Designing a nanobody against CyaY

The target is the iron-sulfur cluster assembly protein CyaY from Betaproteobacteria.

Target sequence: MQNPIEKIEDSEFKEFANLAIDKVEQALEKLFETTDFDVDTERQGSNVLNIKFPNNTVIVINLQTPLHELWLAAKEGGYHFRWAGTKASPLWLDTKTNEEFFTAVSRHISKQGGVNLTIN

Starting nanobody, numbered sequentially along the chain: QVQLQESGGGSVQAGGSLRLSCVASGSIRRIFYVDWYRQAPGKQRELVAGITDDGRTYYGDFVKGRFTISRDNAKNTVYLQMDSLKPEDTAVYYCAAVIQPPSGVWQLYWGHGTQVTVSS

Co-folded model of the target and the binder:
Amino acid sequence: MQNPIEKIEDSEFKEFANLAIDKVEQALEKLFETTDFDVDTERQGSNVLNIKFPNNTVIVINLQTPLHELWLAAKEGGYHFRWAGTKASPLWLDTKTNEEFFTAVSRHISKQGGVNLTIN
Amino acid sequence: QVQLQESGGGSVQAGGSLRLSCVASGSIRRIFYVDWYRQAPGKQRELVAGITDDGRTYYGDFVKGRFTISRDNAKNTVYLQMDSLKPEDTAVYYCAAVIQPPSGVWQLYWGHGTQVTVSS
């Protein structure tokens, strides 16, 4: 039985979405600090994070406020994650598969970077 | 080489209509989404409308049903029909898209912009 999805305002969505993107950036920074793994990250405004891997592949993560979604373009394909949480328990689920966002990002970063990254 | 080109801007009186086009050209494997943004002098760039690869459309709050985004996949063209234009809609309108060229890497592309001027 799923918890009820709590409606959020656009400003709240942007806050939670940016916290999710920040968590991805922080995990990559920590991985760089503890290994030889190095990626180039770039924010384009507040809405887009680009991750460029040493093998010249990329991941693009962006937020889309009107839909309350996080979007992920990875080598294997493009994915959309809907808000499915509460303010106390943020949650982002793939609109087609219900895969959780950090699980998916961890998998794609790990494959494209040749690393073992888990983001919680 | 991938390029985005806007067209269809110009000057109209308040209450008028314009139709903008965004043409994606070059070697394109996939388009993840196409957005329209606008930027007025002294203001931040803001989302106007967008369309996903699976055909979902979304709009900025200020649009309030006045604009309609559509797509012609055969021409790699996205249209923005703008009706009931107001002087507040005066801005440079940009298209942006996350596109995968045959090299297999996603990138964010921006057009050069087209001016829309709405007179009182």
């Amino acid at each position: 039985m799923q918890n009820p999805i709590e409606k959020i305002e656009d400003s709240e969505f942007k806050e939670f979405a940016n916290l999710a993107i920040d968590k991805v950036e922080q995990a990559l920074e920590k991985l760089f600090e503890t290994t030889d793994f190095d990626v180039d990250t770039e924010r384009q405004g507040s809405n887009v994070l680009n991750i460029k891997f040493p093998n010249n592949t990329v991941i693009v993560i962006n937020l889309q406020t009107p839909l309350h979604e996080l979007w992920l373009a990875a080598k294997e394909g493009g994915y959309h994650f809907r808000w499915a949480g509460t303010k106390a328990s943020p949650l982002w689920l793939d609109t087609k598969t219900n895969e959780e966002f950090f699980t998916a990002v961890s998998r794609h970063i790990s494959k494209q970077g040749g690393v073992n990254l888990t983001i919680n | 080489q991938v390029q985005l080109q806007e067209s269809g801007g110009g000057s109209v009186q308040a209450g008028g209509s314009l139709r903008l086009s965004c043409v994606a050209s070059g070697s394109i494997r996939r388009i993840f989404y196409v957005d329209w943004y606008r930027q007025a002098p002294g203001k931040q760039r803001e989302l106007v409308a967008g369309i996903t690869d699976d055909g979902r459309t979304y709009y900025g709050d200020f649009v309030k049903g006045r604009f309609t985004i559509s797509r012609d996949n055969a021409k790699n063209t996205v249209y923005l029909q703008m009706d009931s234009l107001k002087p507040e809609d005066t801005a440079v309108y940009y298209c942006a898209a996350v596109i995968q060229p045959p090299s297999g890497v996603w990138q964010l592309y921006w057009g050069h912009g087209t001016q829309v001027t709405v007179s009182s």

Every structure and every effect on binding described here is predicted by computation, and none is measured.

1. What does F32W do in the nanobody's CDR1? Predicted affinity falls sharply. Phe32 rests against the target's Trp71, Leu72, Ala73, Gly78 and His80, whereas the tryptophan variant cannot be placed on the target with confidence. The larger double ring may be too bulky for a patch that fits phenylalanine closely.

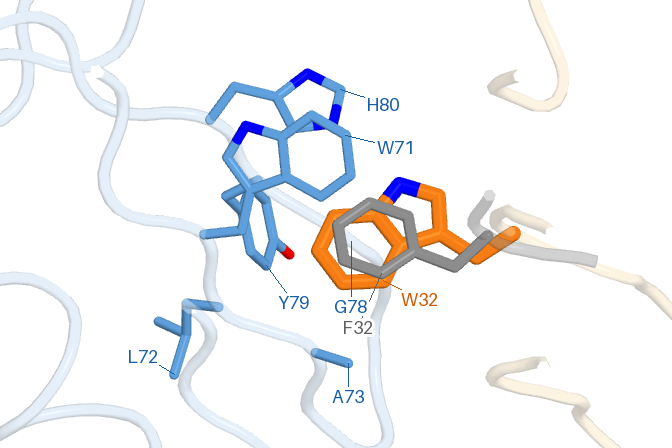
F32W is shown with target residues Trp71, Leu72, Ala73, Gly78, Tyr79 and His80, with the old side chain in gray, the new one in orange and the target in blue. These views use one predicted model apiece and draw its polar contacts as dashes; only those that persist from model to model count as bonds in the text.

2. What happens with L108V in CDR3? The mutation is predicted to destabilize the complex severely. Leu108 makes a hydrophobic contact with the target's Val48, and with valine no reliable binding arrangement emerges. Valine is also nonpolar, but it is shorter and branches next to the backbone, so it may not reach that surface.

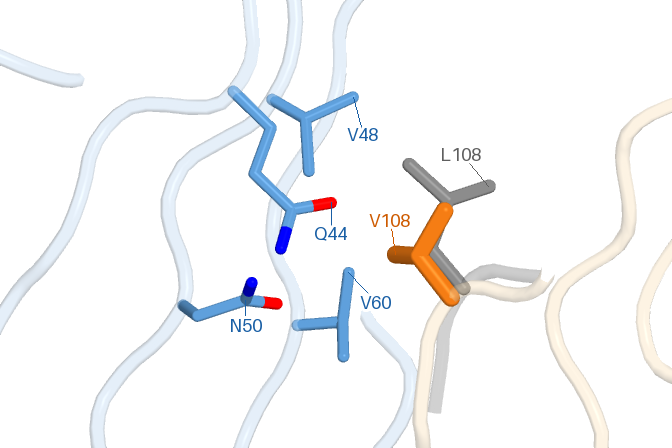
L108V is shown beside the target's Gln44, Val48, Asn50 and Val60.

3. How does R56H in CDR2 fare? There is a large fall in predicted affinity. Arg56 forms a salt bridge with the target's Glu69, while the histidine variant's position on the target is uncertain. Histidine is shorter and mostly uncharged at neutral pH, so it probably cannot replace that charge pair.

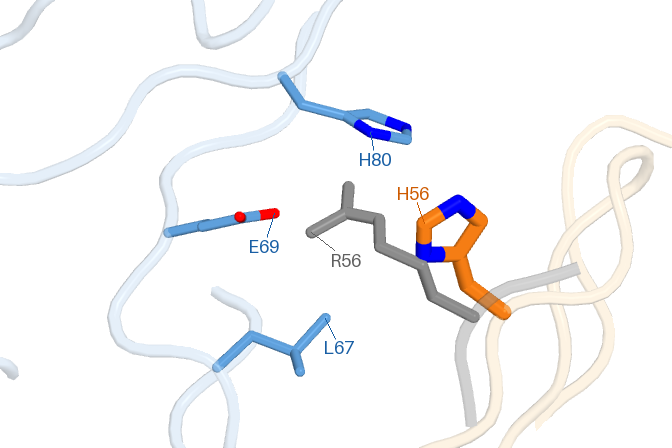
R56H appears with Leu67, Glu69 and His80 of the target.

4. What about L108Y, an aromatic substitution in CDR3? Predicted affinity falls. Tyr108 keeps leucine's contact with the target's Val48 and extends to Val60, so the contacts alone do not explain the loss. One possibility is that its polar hydroxyl is poorly accommodated near these nonpolar side chains.

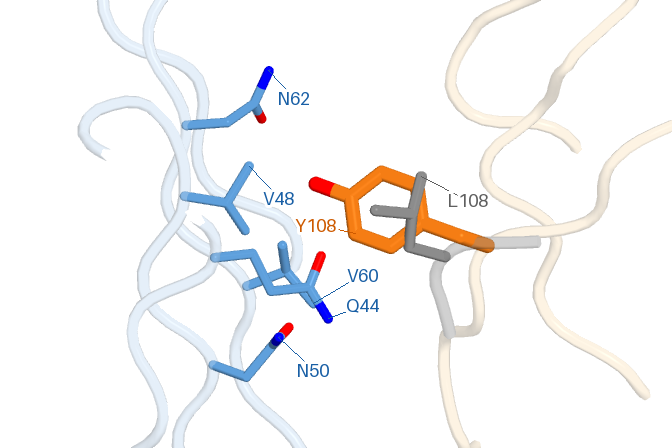
L108Y is drawn among target residues Gln44, Val48, Asn50, Val60 and Asn62.

5. What follows from D35Q in CDR1? It is predicted to destabilize the complex. Gln35 hydrogen-bonds to the target's Gln64 just as Asp35 does, and the nanobody's Gln100 gains a hydrogen bond to the backbone of target Lys75. These contacts give no reason for the decline, though the longer side chain may fit less comfortably.

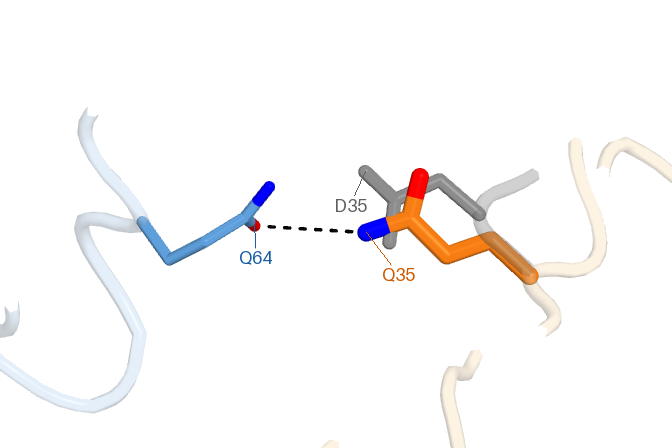
D35Q is shown next to the target's Gln64.

6. How does the complex respond to R30S in CDR1? Its predicted affinity falls. Arg30 only brushes the target loop at Lys75 and Glu76, along with neighboring Gly77, and Ser30 makes no lasting contact at all. Even a glancing arginine may help, perhaps because its long, positive side chain is attracted to Glu76.

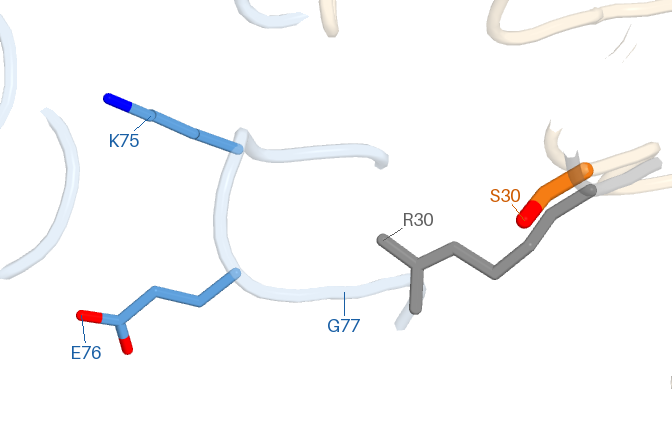
R30S is pictured with Lys75, Glu76 and Gly77 of the target.

7. What is the effect of V98L in CDR3? Predicted affinity rises, and this variant becomes the best design so far. Val98 only grazes the target's Val60 and Ala73, whereas Leu98 settles against Val60. The extra carbon plausibly closes a small gap between nonpolar surfaces.

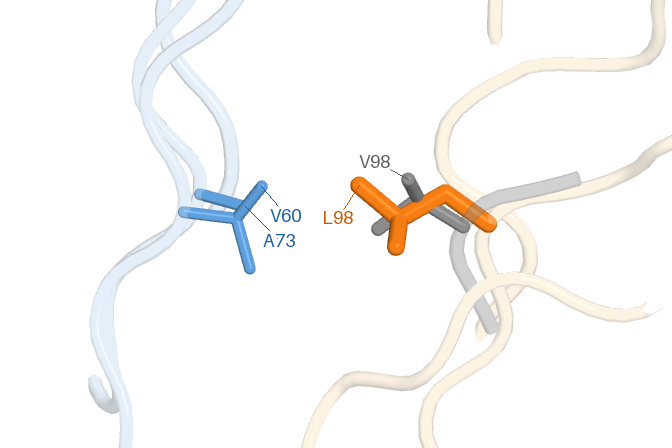
V98L is shown with the target's Val60 and Ala73.

8. With Leu98 in place, what does F32L+D53E do across CDR1 and CDR2? The pair is predicted to destabilize the complex greatly. Beforehand, Phe32 covers the target patch from Trp71 to His80 and Asp53 hydrogen-bonds to His80; afterward, there is no dependable model of the complex. Leucine lacks the flat ring and glutamate carries its charge farther out, but the loss cannot be assigned to either alone.

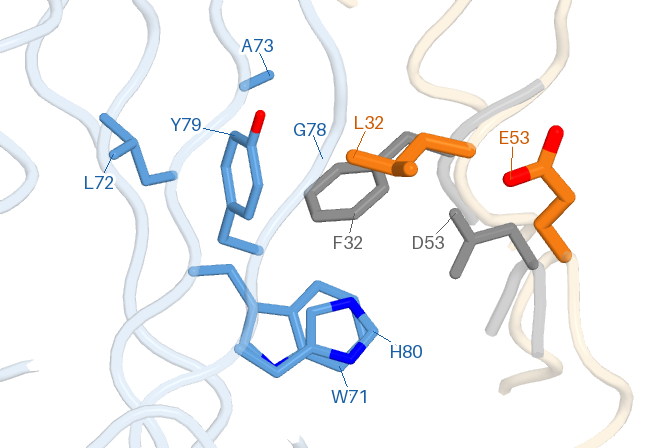
F32L+D53E is drawn with target residues Trp71, Leu72, Ala73, Gly78, Tyr79 and His80.

9. And F32Y, which adds a hydroxyl to the CDR1 ring? Predicted affinity falls steeply. Phenylalanine's packing against the target's Trp71, Leu72, Ala73, Gly78 and His80 gives way to a complex of uncertain geometry. Taken with the tryptophan result, this suggests that being aromatic is not enough, and that the site has little room for extra size or polarity.

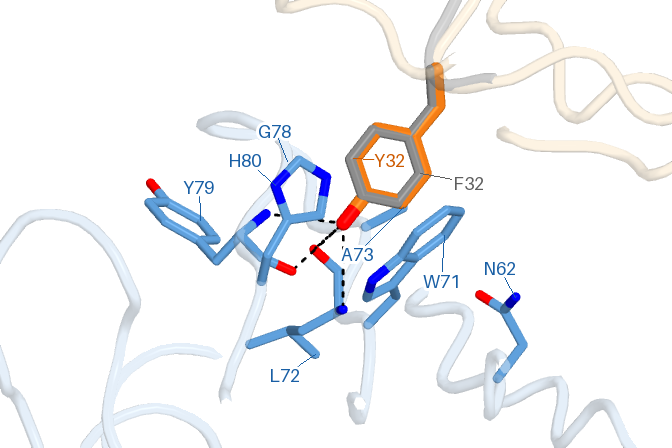
F32Y appears among the target's Asn62, Trp71, Leu72, Ala73, Gly78, Tyr79 and His80.

10. What comes of L98H in CDR3? The complex is predicted to be destabilized. His98 still lies against the target's Val60, as Leu98 does. Elsewhere, the nanobody's Arg30 gains contact with target Gly77, and its Asp61 no longer sits near the like-charged Asp10 of the target. Neither shift looks harmful, so the likelier cause is that a polar ring suits Val60 less well than a hydrocarbon side chain does.

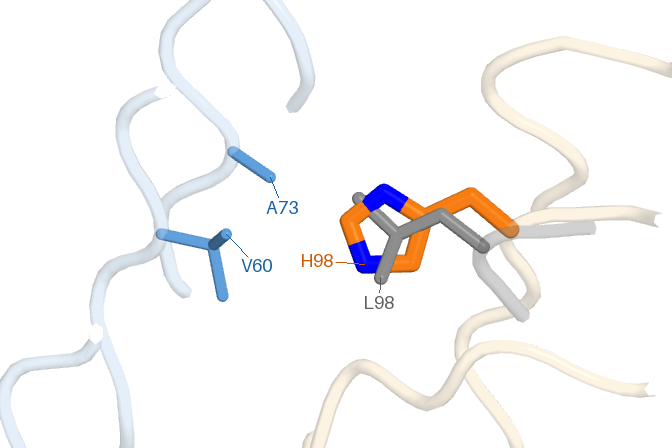
L98H is shown beside Val60 and Ala73 of the target.

11. How does D35Y in CDR1 compare? Predicted affinity falls a long way. In the best design so far, Asp35 has only a faint contact with the target's Gln64, yet with tyrosine the nanobody finds no convincing placement. Losing so light a contact hardly accounts for this. Since glutamine also fares worse, the position may have limited space or favor a negative charge.

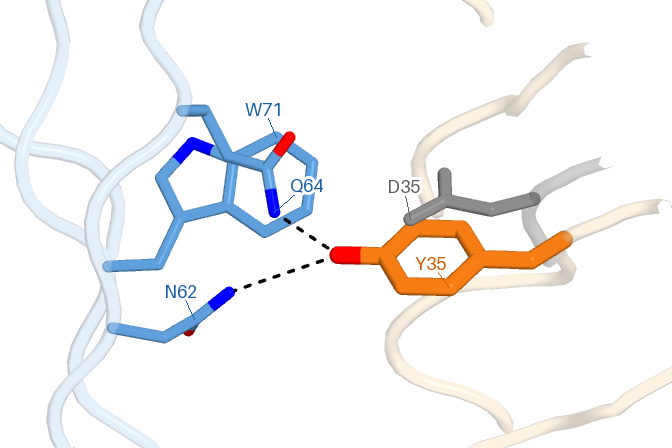
D35Y is pictured with the target's Asn62, Gln64 and Trp71.

12. What does T52A do in CDR2? It is predicted to stabilize the complex and is carried forward with Leu98 in the best design so far. Thr52 and Ala52 both sit against the target's Trp71, so no new contact explains the gain. A small methyl group may fit the indole ring more easily than a branched side chain bearing a hydroxyl.

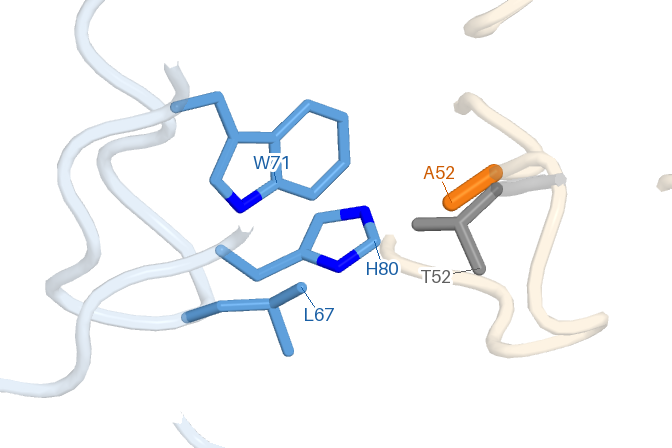
T52A is drawn with target residues Leu67, Trp71 and His80.

13. What happens when L98V restores the original CDR3 residue alongside Ala52? Predicted affinity is essentially unchanged, and the best design so far keeps leucine. Val98 gives up the packing on the target's Val60 and only skims Ala73, while the nanobody's Val105 picks up contact with target Thr57. That contact may compensate, and leucine's earlier advantage seems to depend on the rest of the design.

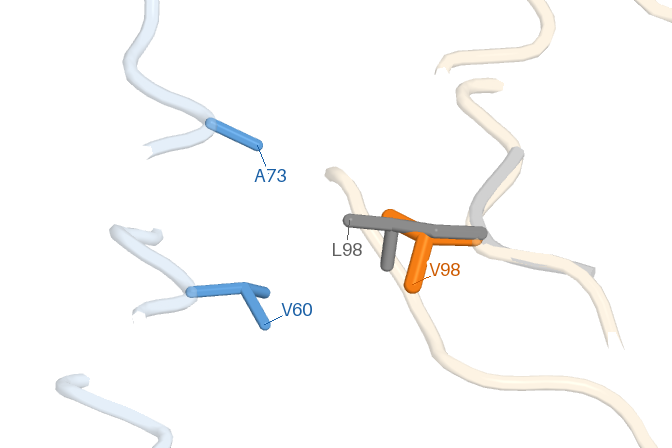
L98V appears with the target's Val60 and Ala73.

14. How does Y58D+V105I, in CDR2 and CDR3, turn out? It brings a large fall in predicted affinity. Tyr58 spreads over the target's Gln64, Pro66, Leu67 and Trp71, and Val105 meets the target's Val58, but the double variant cannot be positioned reliably. Putting a short, charged aspartate on a largely nonpolar surface is the more suspect change, although neither mutation is tested alone.

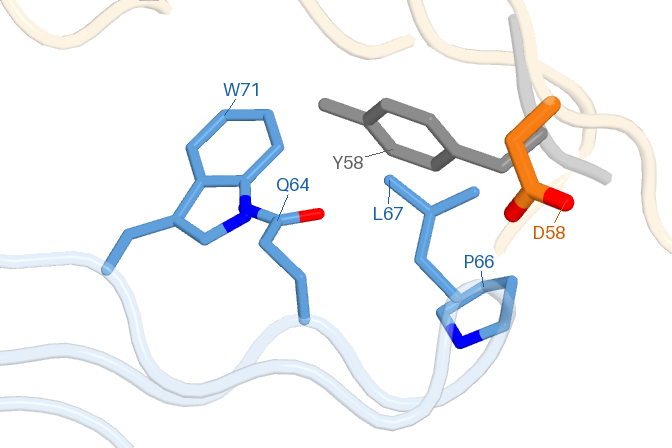
Y58D is shown with Gln64, Pro66, Leu67 and Trp71 of the target.

15. What does P101G+L108F do within CDR3? Predicted affinity rises, and both mutations join the best design so far. Leu108 by now only grazes the target's Gln44, whereas Phe108 lies on Val48 and Val60. Neither proline nor glycine at 101 keeps a steady hold on the target. The nanobody's Gln100 gains a hydrogen bond to the backbone of target Lys75, and its framework Leu47 loses contact with target Pro66. Phenylalanine may offer tyrosine's reach without its hydroxyl, and glycine may let the loop adjust, but their contributions cannot be separated.

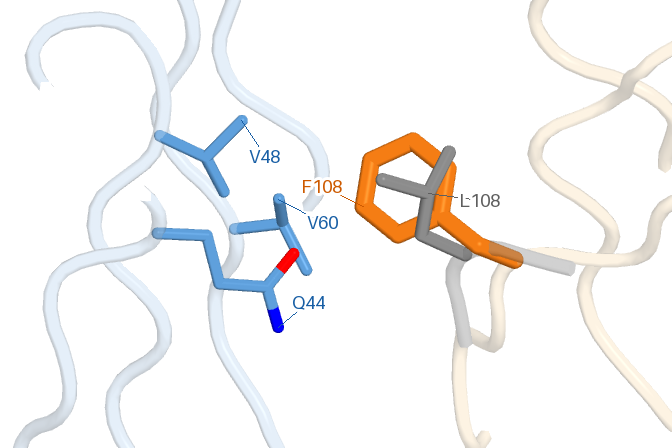
L108F is pictured beside the target's Gln44, Val48 and Val60.

16. What does F32W do in CDR1 on this updated background? It is predicted to destabilize the complex severely. This time the ring can be placed: Trp32 keeps the target's Trp71, Gly78 and His80 and adds Tyr79, but loses Leu72 and Ala73. The nanobody's Arg30 loses its hydrogen bond to the backbone of target Glu76, and Trp106 leaves target Val58. Leu47 regains target Pro66 and Arg56 hydrogen-bonds to target His80, apparently without making up the difference. The bigger ring seems to unsettle the surrounding fit.

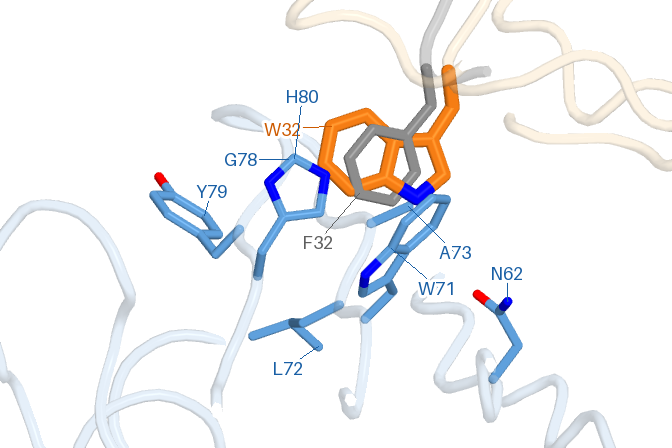
F32W is shown among target residues Asn62, Trp71, Leu72, Ala73, Gly78, Tyr79 and His80.

The best design overall is variant 15, which carries T52A+V98L+P101G+L108F. Its predicted affinity is far above that of the starting nanobody, and its interface is modelled with confidence.

Final sequence: QVQLQESGGGSVQAGGSLRLSCVASGSIRRIFYVDWYRQAPGKQRELVAGIADDGRTYYGDFVKGRFTISRDNAKNTVYLQMDSLKPEDTAVYYCAALIQGPSGVWQFYWGHGTQVTVSS

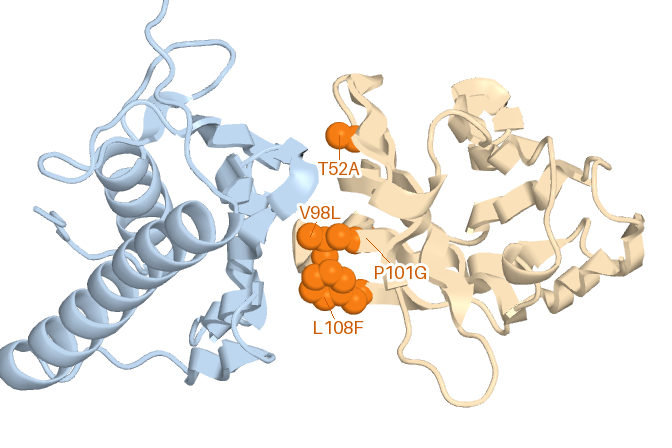
The whole final complex is shown with the target in pale blue, the nanobody in pale orange and the side chains that differ from the start as orange spheres.

What, then, does this target want from a binder? The predictions favor closely fitted nonpolar side chains on its strands. Around the target's Trp71, that means phenylalanine at nanobody position 32, a small alanine at 52 and the retained Tyr33 and Tyr58, the latter also covering target Pro66 and Leu67. Over the target's Val48 and Val60, they favor Phe108 together with Gly101, and an aliphatic residue at 98, where leucine's edge over valine depends on context. The nanobody's Val105 and Trp106 cover target Val58, and Trp106 also meets Ala73 and Ala74, although neither position is varied alone.

Around that core, the predictions favor keeping the nanobody's Arg56 for its salt bridge to target Glu69, Arg30 near target Glu76, and aspartate at 35. The final model also has hydrogen bonds from Asp53 to target His80 and from Gln100 to the backbone of target Lys75. They disfavor larger rings at 32, longer side chains at 35, histidine at 56 or 98, serine at 30, and valine or tyrosine at 108, as well as the pairs F32L+D53E and Y58D+V105I.